# Designing a nanobody against a Gimesia DUF4198 protein

Target, a DUF4198 domain-containing protein from Gimesia (possibly one domain of it): MVDESQSVEITGVVKLDGKPLTDAQVSFLPADGDALVGTAMTMTDSQGKYTVAVNAPREYKVNVDRMMNGGPNPKLKEYQGEETPLKADVSDANKSFDFDLKSAQ

Starting nanobody, numbered sequentially rather than by an antibody scheme: QVQLVESGGGLVQAGGSLRLSCAASGNIPSNPNMGWYRQTPGSQRELVATILSRNGRFAGNTNYVDSVKGRFTISGDNAKNTVYLQMSSLKPEDTAVYYCNLFAVDLPTFRPIYYWGQGTQVTVSS

Folding the sequences together gives this model.
């Protein structure tokens, strides 16, 4: 039987406090299944842009981190974990996702 | 925990080549991403190259800092949990300590995790 799942390329821009967030890890974690299957990660460029191939159609929770002092960035704590408010509902019609983030206090 | 061991650094003339290796061992995450960073004295550690995993394998998703594009190639060997940095057309400005890094999202917590090697010196003489 033909496998109907497919990989689609998504793009977007990540900002932190209004500025492009460079060299950041952006992780797409399947919202409704085993996270071992279908998890994808990408990194942002110098303009805060990312491109990543993900399985679709599928809903993802999104984590963002930009390493600080060799480890997780405290300013991004709200976007690091299962309680992340970031989501991407990926389909052939919905392949662009921008994330405007705010520093944690 | 995860241990990272770099090798392959050394002294080379400008225009020459080196191949760095980084072997990961221990309790390695199921989707490990790996990369190389470099640091000169008085500066922050900067990204050189990354290779990302997809479905437990290095998938050819690579990223490079602009200054090394076309000269450096990162690759992985899944059977050995090892990544390589092939460095060609080396320049004196490539002189630095090169650190291997392993990064992933911890699946039980969805938190970023990072591991670092000890670093290997690369010196490019003019």
């Amino acid at each position: 039987m033909v496998d109907e799942s497919q990989s689609v390329e998504i793009t977007g821009v990540v900002k932190l406090d209004g500025k492009p967030l460079t060299d950041a890890q952006v992780s797409f974690l399947p919202a409704d299944g085993d996270a071992l299957v279908g998890t994808a990660m990408t990194m942002t460029d110098s303009q805060g842009k990312y491109t990543v191939a993900v399985n679709a159609p599928r809903e993802y929770k999104v984590n963002v981190d930009r390493m600080m002092n060799g480890g997780p960035n405290p300013k991004l704590k709200e976007y690091q974990g299962e309680e992340t408010p970031l989501k991407a509902d990926v389909s052939d019609a919905n392949k662009s996702f921008d994330f405007d983030l705010k520093s944690a206090q | 925990q995860v241990q990272l061991v770099e090798s392959g650094g050394g002294l080379v003339q400008a225009g020459g080549s080196l191949r760095l290796s980084c072997a990961a061992s221990g309790n390695i995450p199921s989707n490990p991403n790996m990369g190389w960073y470099r640091q000169t004295p008085g500066s922050q550690r900067e990204l050189v190259a990354t290779i990302l995993s997809r479905n437990g394998r290095f998938a050819g998703n690579t990223n490079y800092v602009d200054s090394v594009k076309g000269r450096f190639t990162i690759s992985g060997d899944n059977a050995k949990n090892t990544v390589y940095l092939q460095m060609s057309s080396l320049k004196p400005e490539d002189t630095a300590v090169y650190y291997c890094n392993l990064f992933a999202v911890d699946l039980p917590t969805f938190r970023p995790i990072y591991y670092w090697g000890q670093g290997t010196q690369v010196t490019v003489s003019s």

All structures and binding outcomes here are computed predictions, and none has been measured.

## The CDR3 and CDR2 loops

Problem: The starting design is the baseline. Its CDR3 variant with Phe103Leu and Leu107Phe is predicted to bind about equally well. True or false?

Solution: False; predicted binding is worse. Phe103 rests against the target's Gln25 and Met41, whereas leucine only grazes Met41. Phe107 keeps target Leu36 but loses Ala35. Either mutation could be responsible.

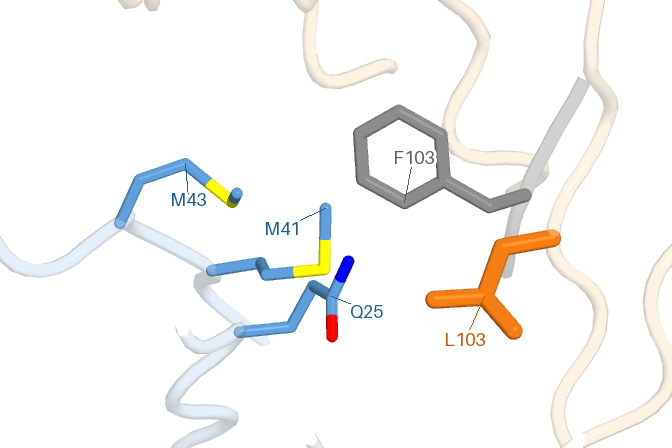
Phe103Leu near target Gln25, Met41 and Met43, with the old side chain gray, the new one orange and target residues blue. In every panel, a dashed line is a polar contact in that particular model; a bond that most other predictions lack is treated as absent in the text.

Problem: Do Arg54Thr in CDR2 and Phe110Lys, Pro112Val and Tyr114Ala in CDR3 improve predicted recognition?

Solution: No, it worsens greatly, and the pose shifts. Thr54 loses arginine's hydrogen bonds to the target, and Lys110 gives up the ring's nonpolar contacts with target Leu29 and Ala35. Val112 leaves target Asp65, Pro72 and Gln80, while Ala114 cannot reproduce tyrosine's hydrogen bonds to target Gln25 and Asp65.

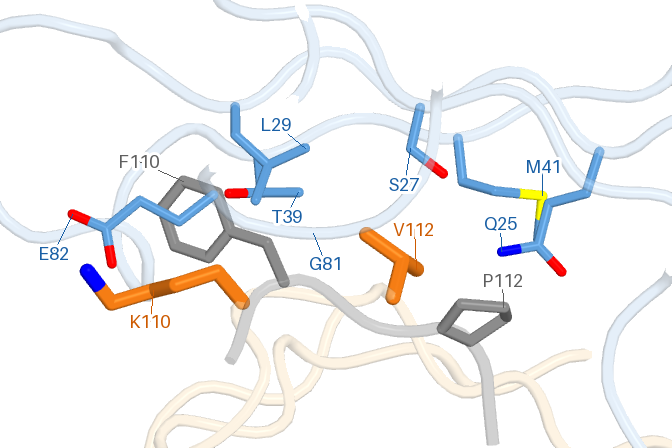
Phe110Lys and Pro112Val with target Ser27, Leu29, Met41, Gly81 and Glu82.

Problem: True or false: Leu52Asn in CDR2, with Tyr114Ser, would boost predicted affinity.

Solution: False; it falls sharply, again with a shifted pose. Asn52 loses leucine's contact with target Thr42. Serine keeps a hydroxyl at 114 but seems too short to place it, and only brushes target Gln25 and Met41.

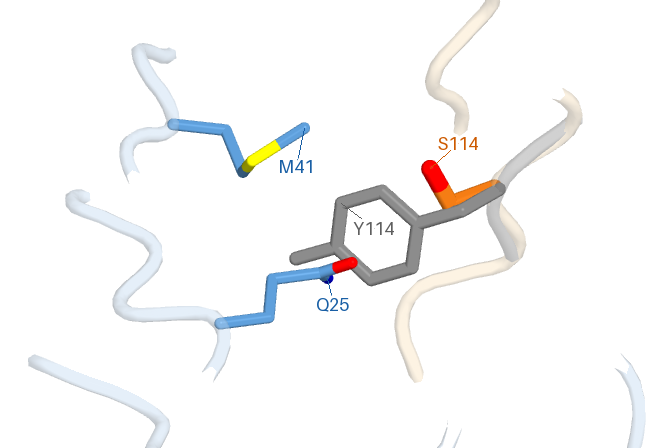
Tyr114Ser near target Gln25 and Met41, with the old binder laid onto the new pose.

Problem: The Tyr114Asn variant and the baseline are predicted to bind about equally. True or false?

Solution: False; predicted binding is far worse. Asparagine still hydrogen-bonds to target Gln25 and touches Met67, but loses the Asp65 bond and the packing against Gly71 and Pro72. This lone mutation suggests that a small polar group cannot replace tyrosine's reach and flat surface.

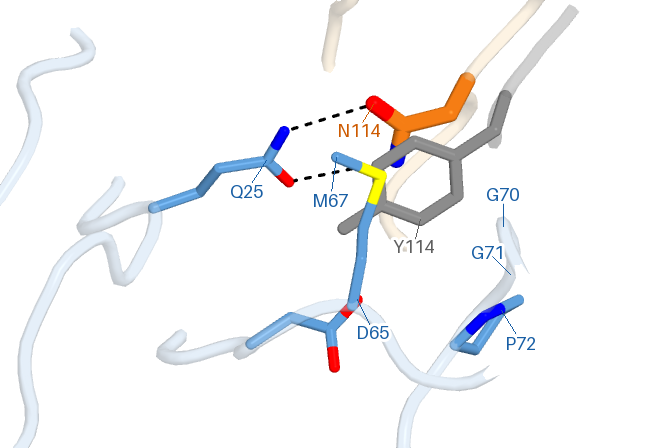
Tyr114Asn with target Gln25, Asp65, Met67, Gly71 and Pro72.

Problem: Do Phe103Leu, Ala104Leu, Leu107Val and Tyr114Leu, all in CDR3, improve predicted recognition?

Solution: No, it is much poorer, and the binder cannot be placed reliably. Two aromatic rings and tyrosine's hydroxyl are gone, but without a dependable pose the contacts cannot explain the result.

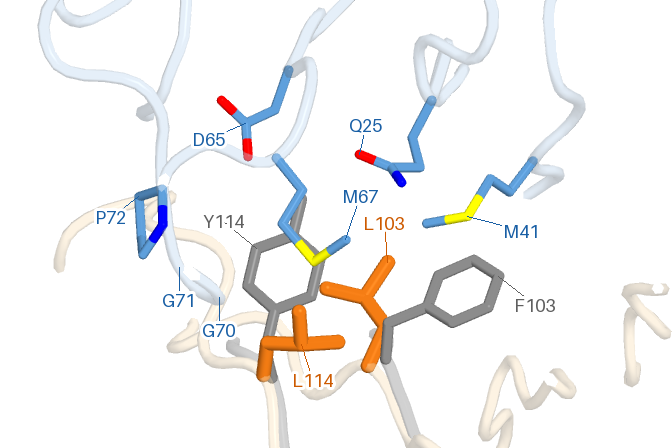
Tyr114Leu and Phe103Leu near target Gln25, Met41, Asp65 and Met67, with the variant laid onto the earlier pose.

## CDR1 and the neighbouring loops

Problem: True or false: Asn31Leu in CDR1 would boost predicted affinity.

Solution: True, it goes up, and this variant becomes the baseline. Asparagine only skims the target's Leu36 and Thr39, while leucine settles against both, probably because a nonpolar side chain suits their methyl groups. Elsewhere, binder Thr109 gains a backbone hydrogen bond to target Glu82 and Tyr114 loses its bond to Gln25. Both shifts also occur in the unfavorable first step, so they are unlikely explanations.

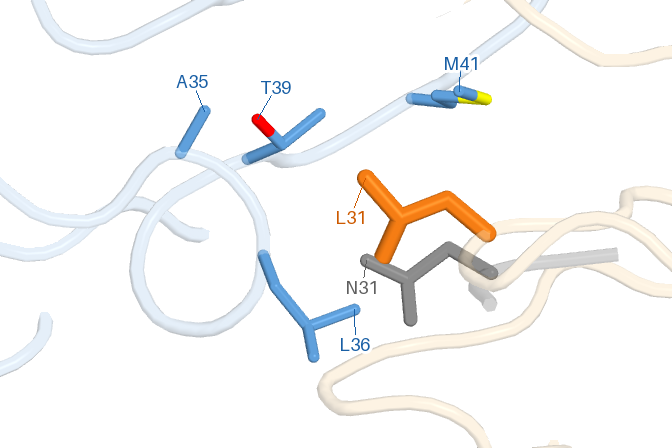
Asn31Leu with target Ala35, Leu36, Thr39 and Met41.

Problem: A variant with Pro112Tyr and Tyr114His is predicted to bind about as well as the baseline. True or false?

Solution: False; predicted binding is far weaker. Tyr112 gains a hydrogen bond to target Ser27 but abandons Pro72 and Gln80. His114 still meets target Met67 and Pro72, yet no longer bonds to Asp65. The new bond evidently does not offset the losses.

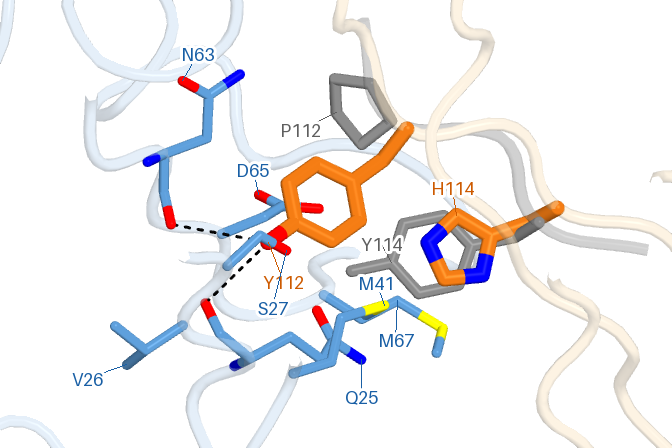
Tyr114His and Pro112Tyr with target Gln25, Ser27, Asn63, Asp65 and Met67.

Problem: Do Leu52Thr and Phe103Leu improve predicted recognition?

Solution: No, it worsens greatly. Thr52 keeps target Thr42 and adds a hydrogen bond to the Met41 backbone, while Leu103 touches Gln25 but loses Met41. Reduced nonpolar cover may be the cost, though this step does not separate the mutations.

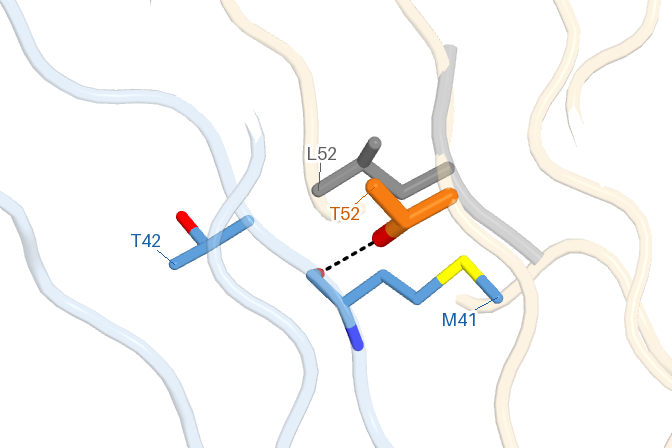
Leu52Thr with target Met41 and Thr42.

Problem: True or false: Thr109Ile and Tyr114Phe in CDR3 would boost predicted affinity.

Solution: False; it drops steeply, and no trustworthy pose emerges. Phenylalanine lacks the hydroxyl that bonds to target Asp65. Thr109 bonds to target Glu82 through its backbone, which isoleucine could also do, so the hydroxyl at 114 is the likelier, though unproven, cause.

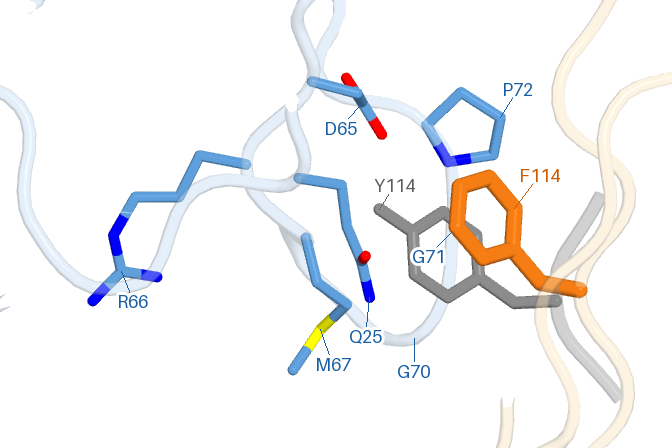
Tyr114Phe near target Gln25, Asp65, Met67 and Pro72, with the variant laid onto the earlier pose.

Problem: The Phe103Trp variant and the baseline are predicted to bind about equally. True or false?

Solution: True, about equally, so the baseline keeps Phe103. Tryptophan covers the same target residues, Gln25 and Met41. Since every variant with Leu103 fares worse, albeit alongside other mutations, this site appears to prefer an aromatic ring without rewarding extra size.

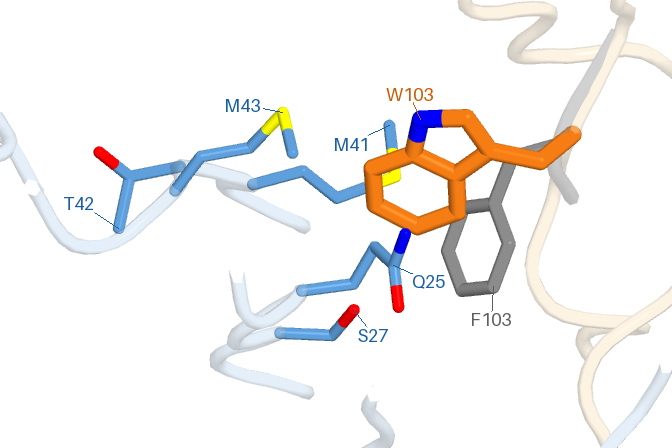
Phe103Trp with target Gln25, Ser27, Met41, Thr42 and Met43.

## The loop around target Met67

Problem: Do the CDR3 mutations Leu107Phe, Arg111Gln, Pro112Ala and Tyr114Asp improve predicted recognition?

Solution: No, it is far worse, and the pose moves. Phe107 keeps target Ala35, and Gln111 loses only a faint contact, but neither Ala112 nor Asp114 engages target Asp65. Charge repulsion from Asp114 may contribute. The framework's Tyr37 and Trp116 also lose target Met67.

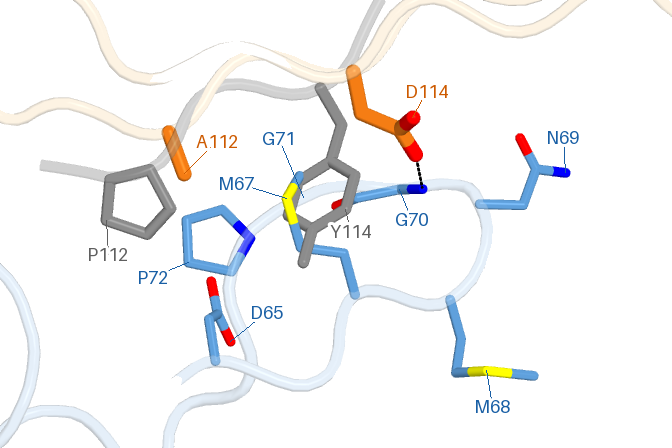
Tyr114Asp and Pro112Ala with target Asp65, Met67, Gly70 and Pro72.

Problem: True or false: Arg54Ser and Tyr114Arg would boost predicted affinity.

Solution: False; it falls greatly, with no reliable placement. Arg114 could in principle pair with target Asp65, but lacks the ring that lies against Met67 and Pro72. The mutation at 54 also removes the side chain that bonds to target Asn55, so the cause is uncertain.

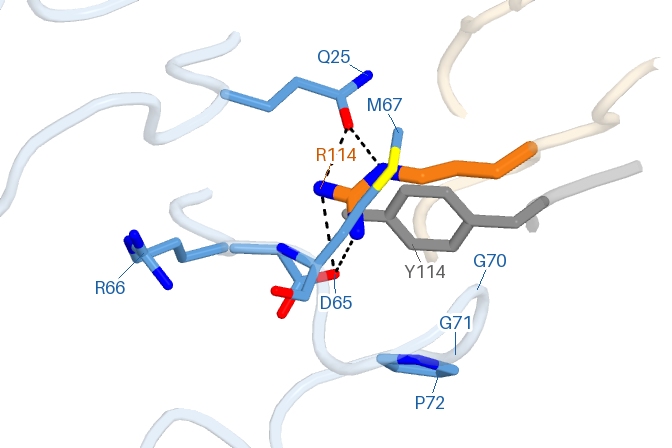
Tyr114Arg with target Gln25, Asp65, Met67 and Pro72.

## The strand around target Met41 and its surroundings

Problem: A variant with Leu31Met, Leu52Gln, Val105Asn and Pro112Lys is predicted to bind about as well as the baseline. True or false?

Solution: False; predicted binding is much worse, and the pose is uncertain. In the baseline, Leu52 touches target Thr42, Val105 touches Met41 and Pro112 touches Pro72. Making all three polar or charged plausibly spoils that packing, even with Tyr114 intact.

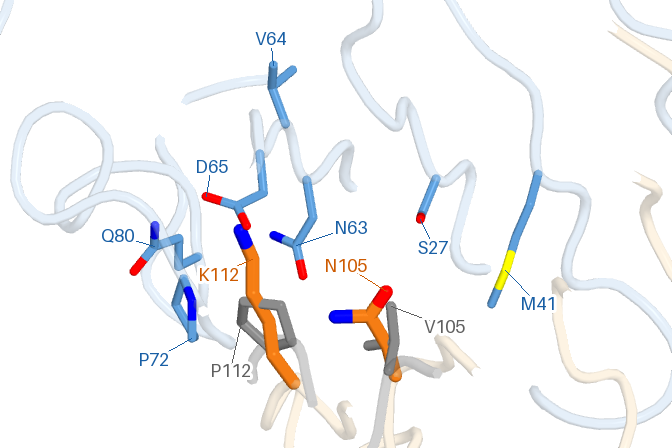
Pro112Lys and Val105Asn near target Met41, Asp65, Pro72 and Gln80, with the variant laid onto the earlier pose.

Problem: Do Thr50Asp, Arg54Tyr and Asn55Met in CDR2, with Tyr114Lys, improve predicted recognition?

Solution: No, it declines sharply, and the complex cannot be modelled with confidence. Asp50 puts a charge where threonine meets the target's nonpolar Met43, and Lys114 removes the tyrosine ring. Either might be harmful, but no contacts are available to decide.

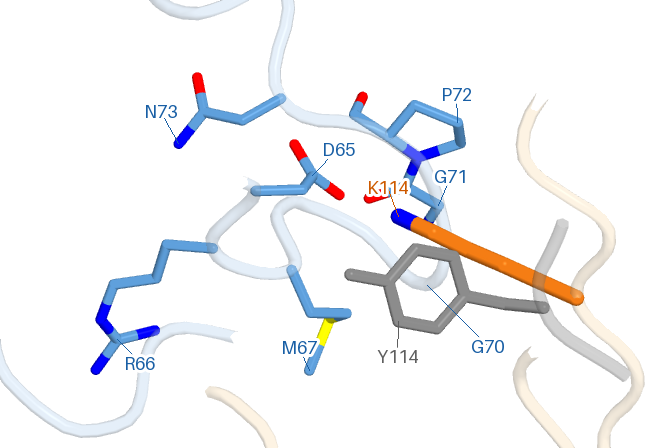
Tyr114Lys near target Asp65, Met67, Gly71 and Pro72, with the variant laid onto the earlier pose.

Problem: True or false: Asn55Tyr in CDR2 and Pro108Arg in CDR3 would boost predicted affinity.

Solution: True, it rises, and both mutations enter the baseline. Binder Asn55 has no lasting contact, whereas tyrosine hydrogen-bonds to the backbone of target Val37. Arg108, like proline, only grazes target Glu82, though the opposite charges may attract. Neither mutation can take sole credit.

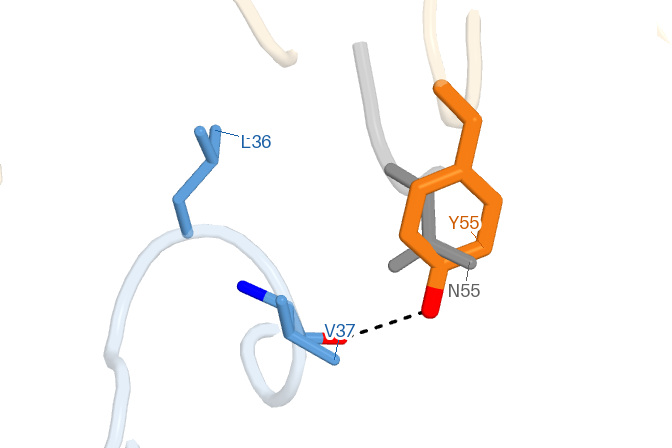
Asn55Tyr with target Leu36 and Val37.

Problem: A variant with Pro32Asn and Asn33Phe in CDR1, plus Ser53Ala and Tyr55Asn in CDR2, is predicted to bind about as well as the baseline. True or false?

Solution: False; predicted binding is better, and all four are kept. Phe33 trades asparagine's hydrogen bond to target Gln25 for packing across Met41, Thr42 and Met43, and Tyr114 regains its Gln25 bond. Asn32 only brushes Met41, Ala53 makes no lasting contact, and the restored Asn55 gives up the Val37 bond. A ring against two methionines is the likeliest benefit, although it is not tested alone.

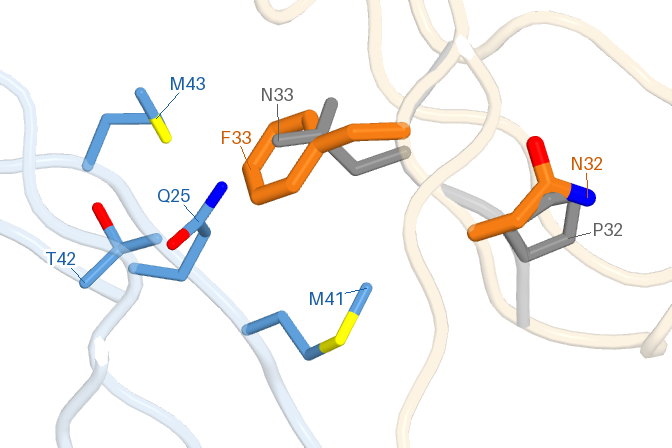
Asn33Phe and Pro32Asn with target Gln25, Met41, Thr42 and Met43.

## What the target wants

The best design overall carries Asn31Leu, Pro32Asn, Asn33Phe, Ser53Ala and Pro108Arg. It is predicted to bind far better than the start, with a confidently modelled interface.

Final sequence: QVQLVESGGGLVQAGGSLRLSCAASGNIPSLNFMGWYRQTPGSQRELVATILARNGRFAGNTNYVDSVKGRFTISGDNAKNTVYLQMSSLKPEDTAVYYCNLFAVDLRTFRPIYYWGQGTQVTVSS

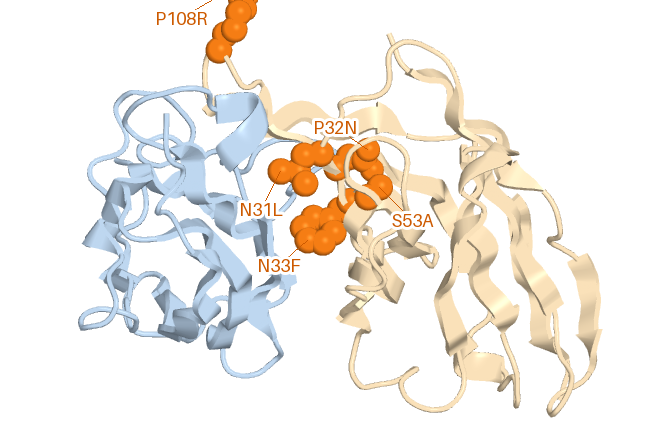
The final complex, with the target pale blue, the binder pale orange and side chains that differ from the start as orange spheres.

The predictions favor tyrosine at binder position 114, where it hydrogen-bonds to target Gln25 and Asp65 and lies against Met67, Gly71 and Pro72. Every variant replacing it fares far worse, although only asparagine is tested alone. Pro112 and the framework's Tyr37 and Trp116 help enclose the same target loop, while Leu107 and Phe110 cover nonpolar spots at target Leu36 and Leu29.

Along target Thr39 to Met43, the predictions favor nonpolar cover: leucine at binder 31, probably phenylalanine at 33 and leucine at 52, and an aromatic ring at 103. They argue against replacing these packing residues or Pro112 with polar or charged side chains, and against assuming that a new hydrogen bond will repay lost packing.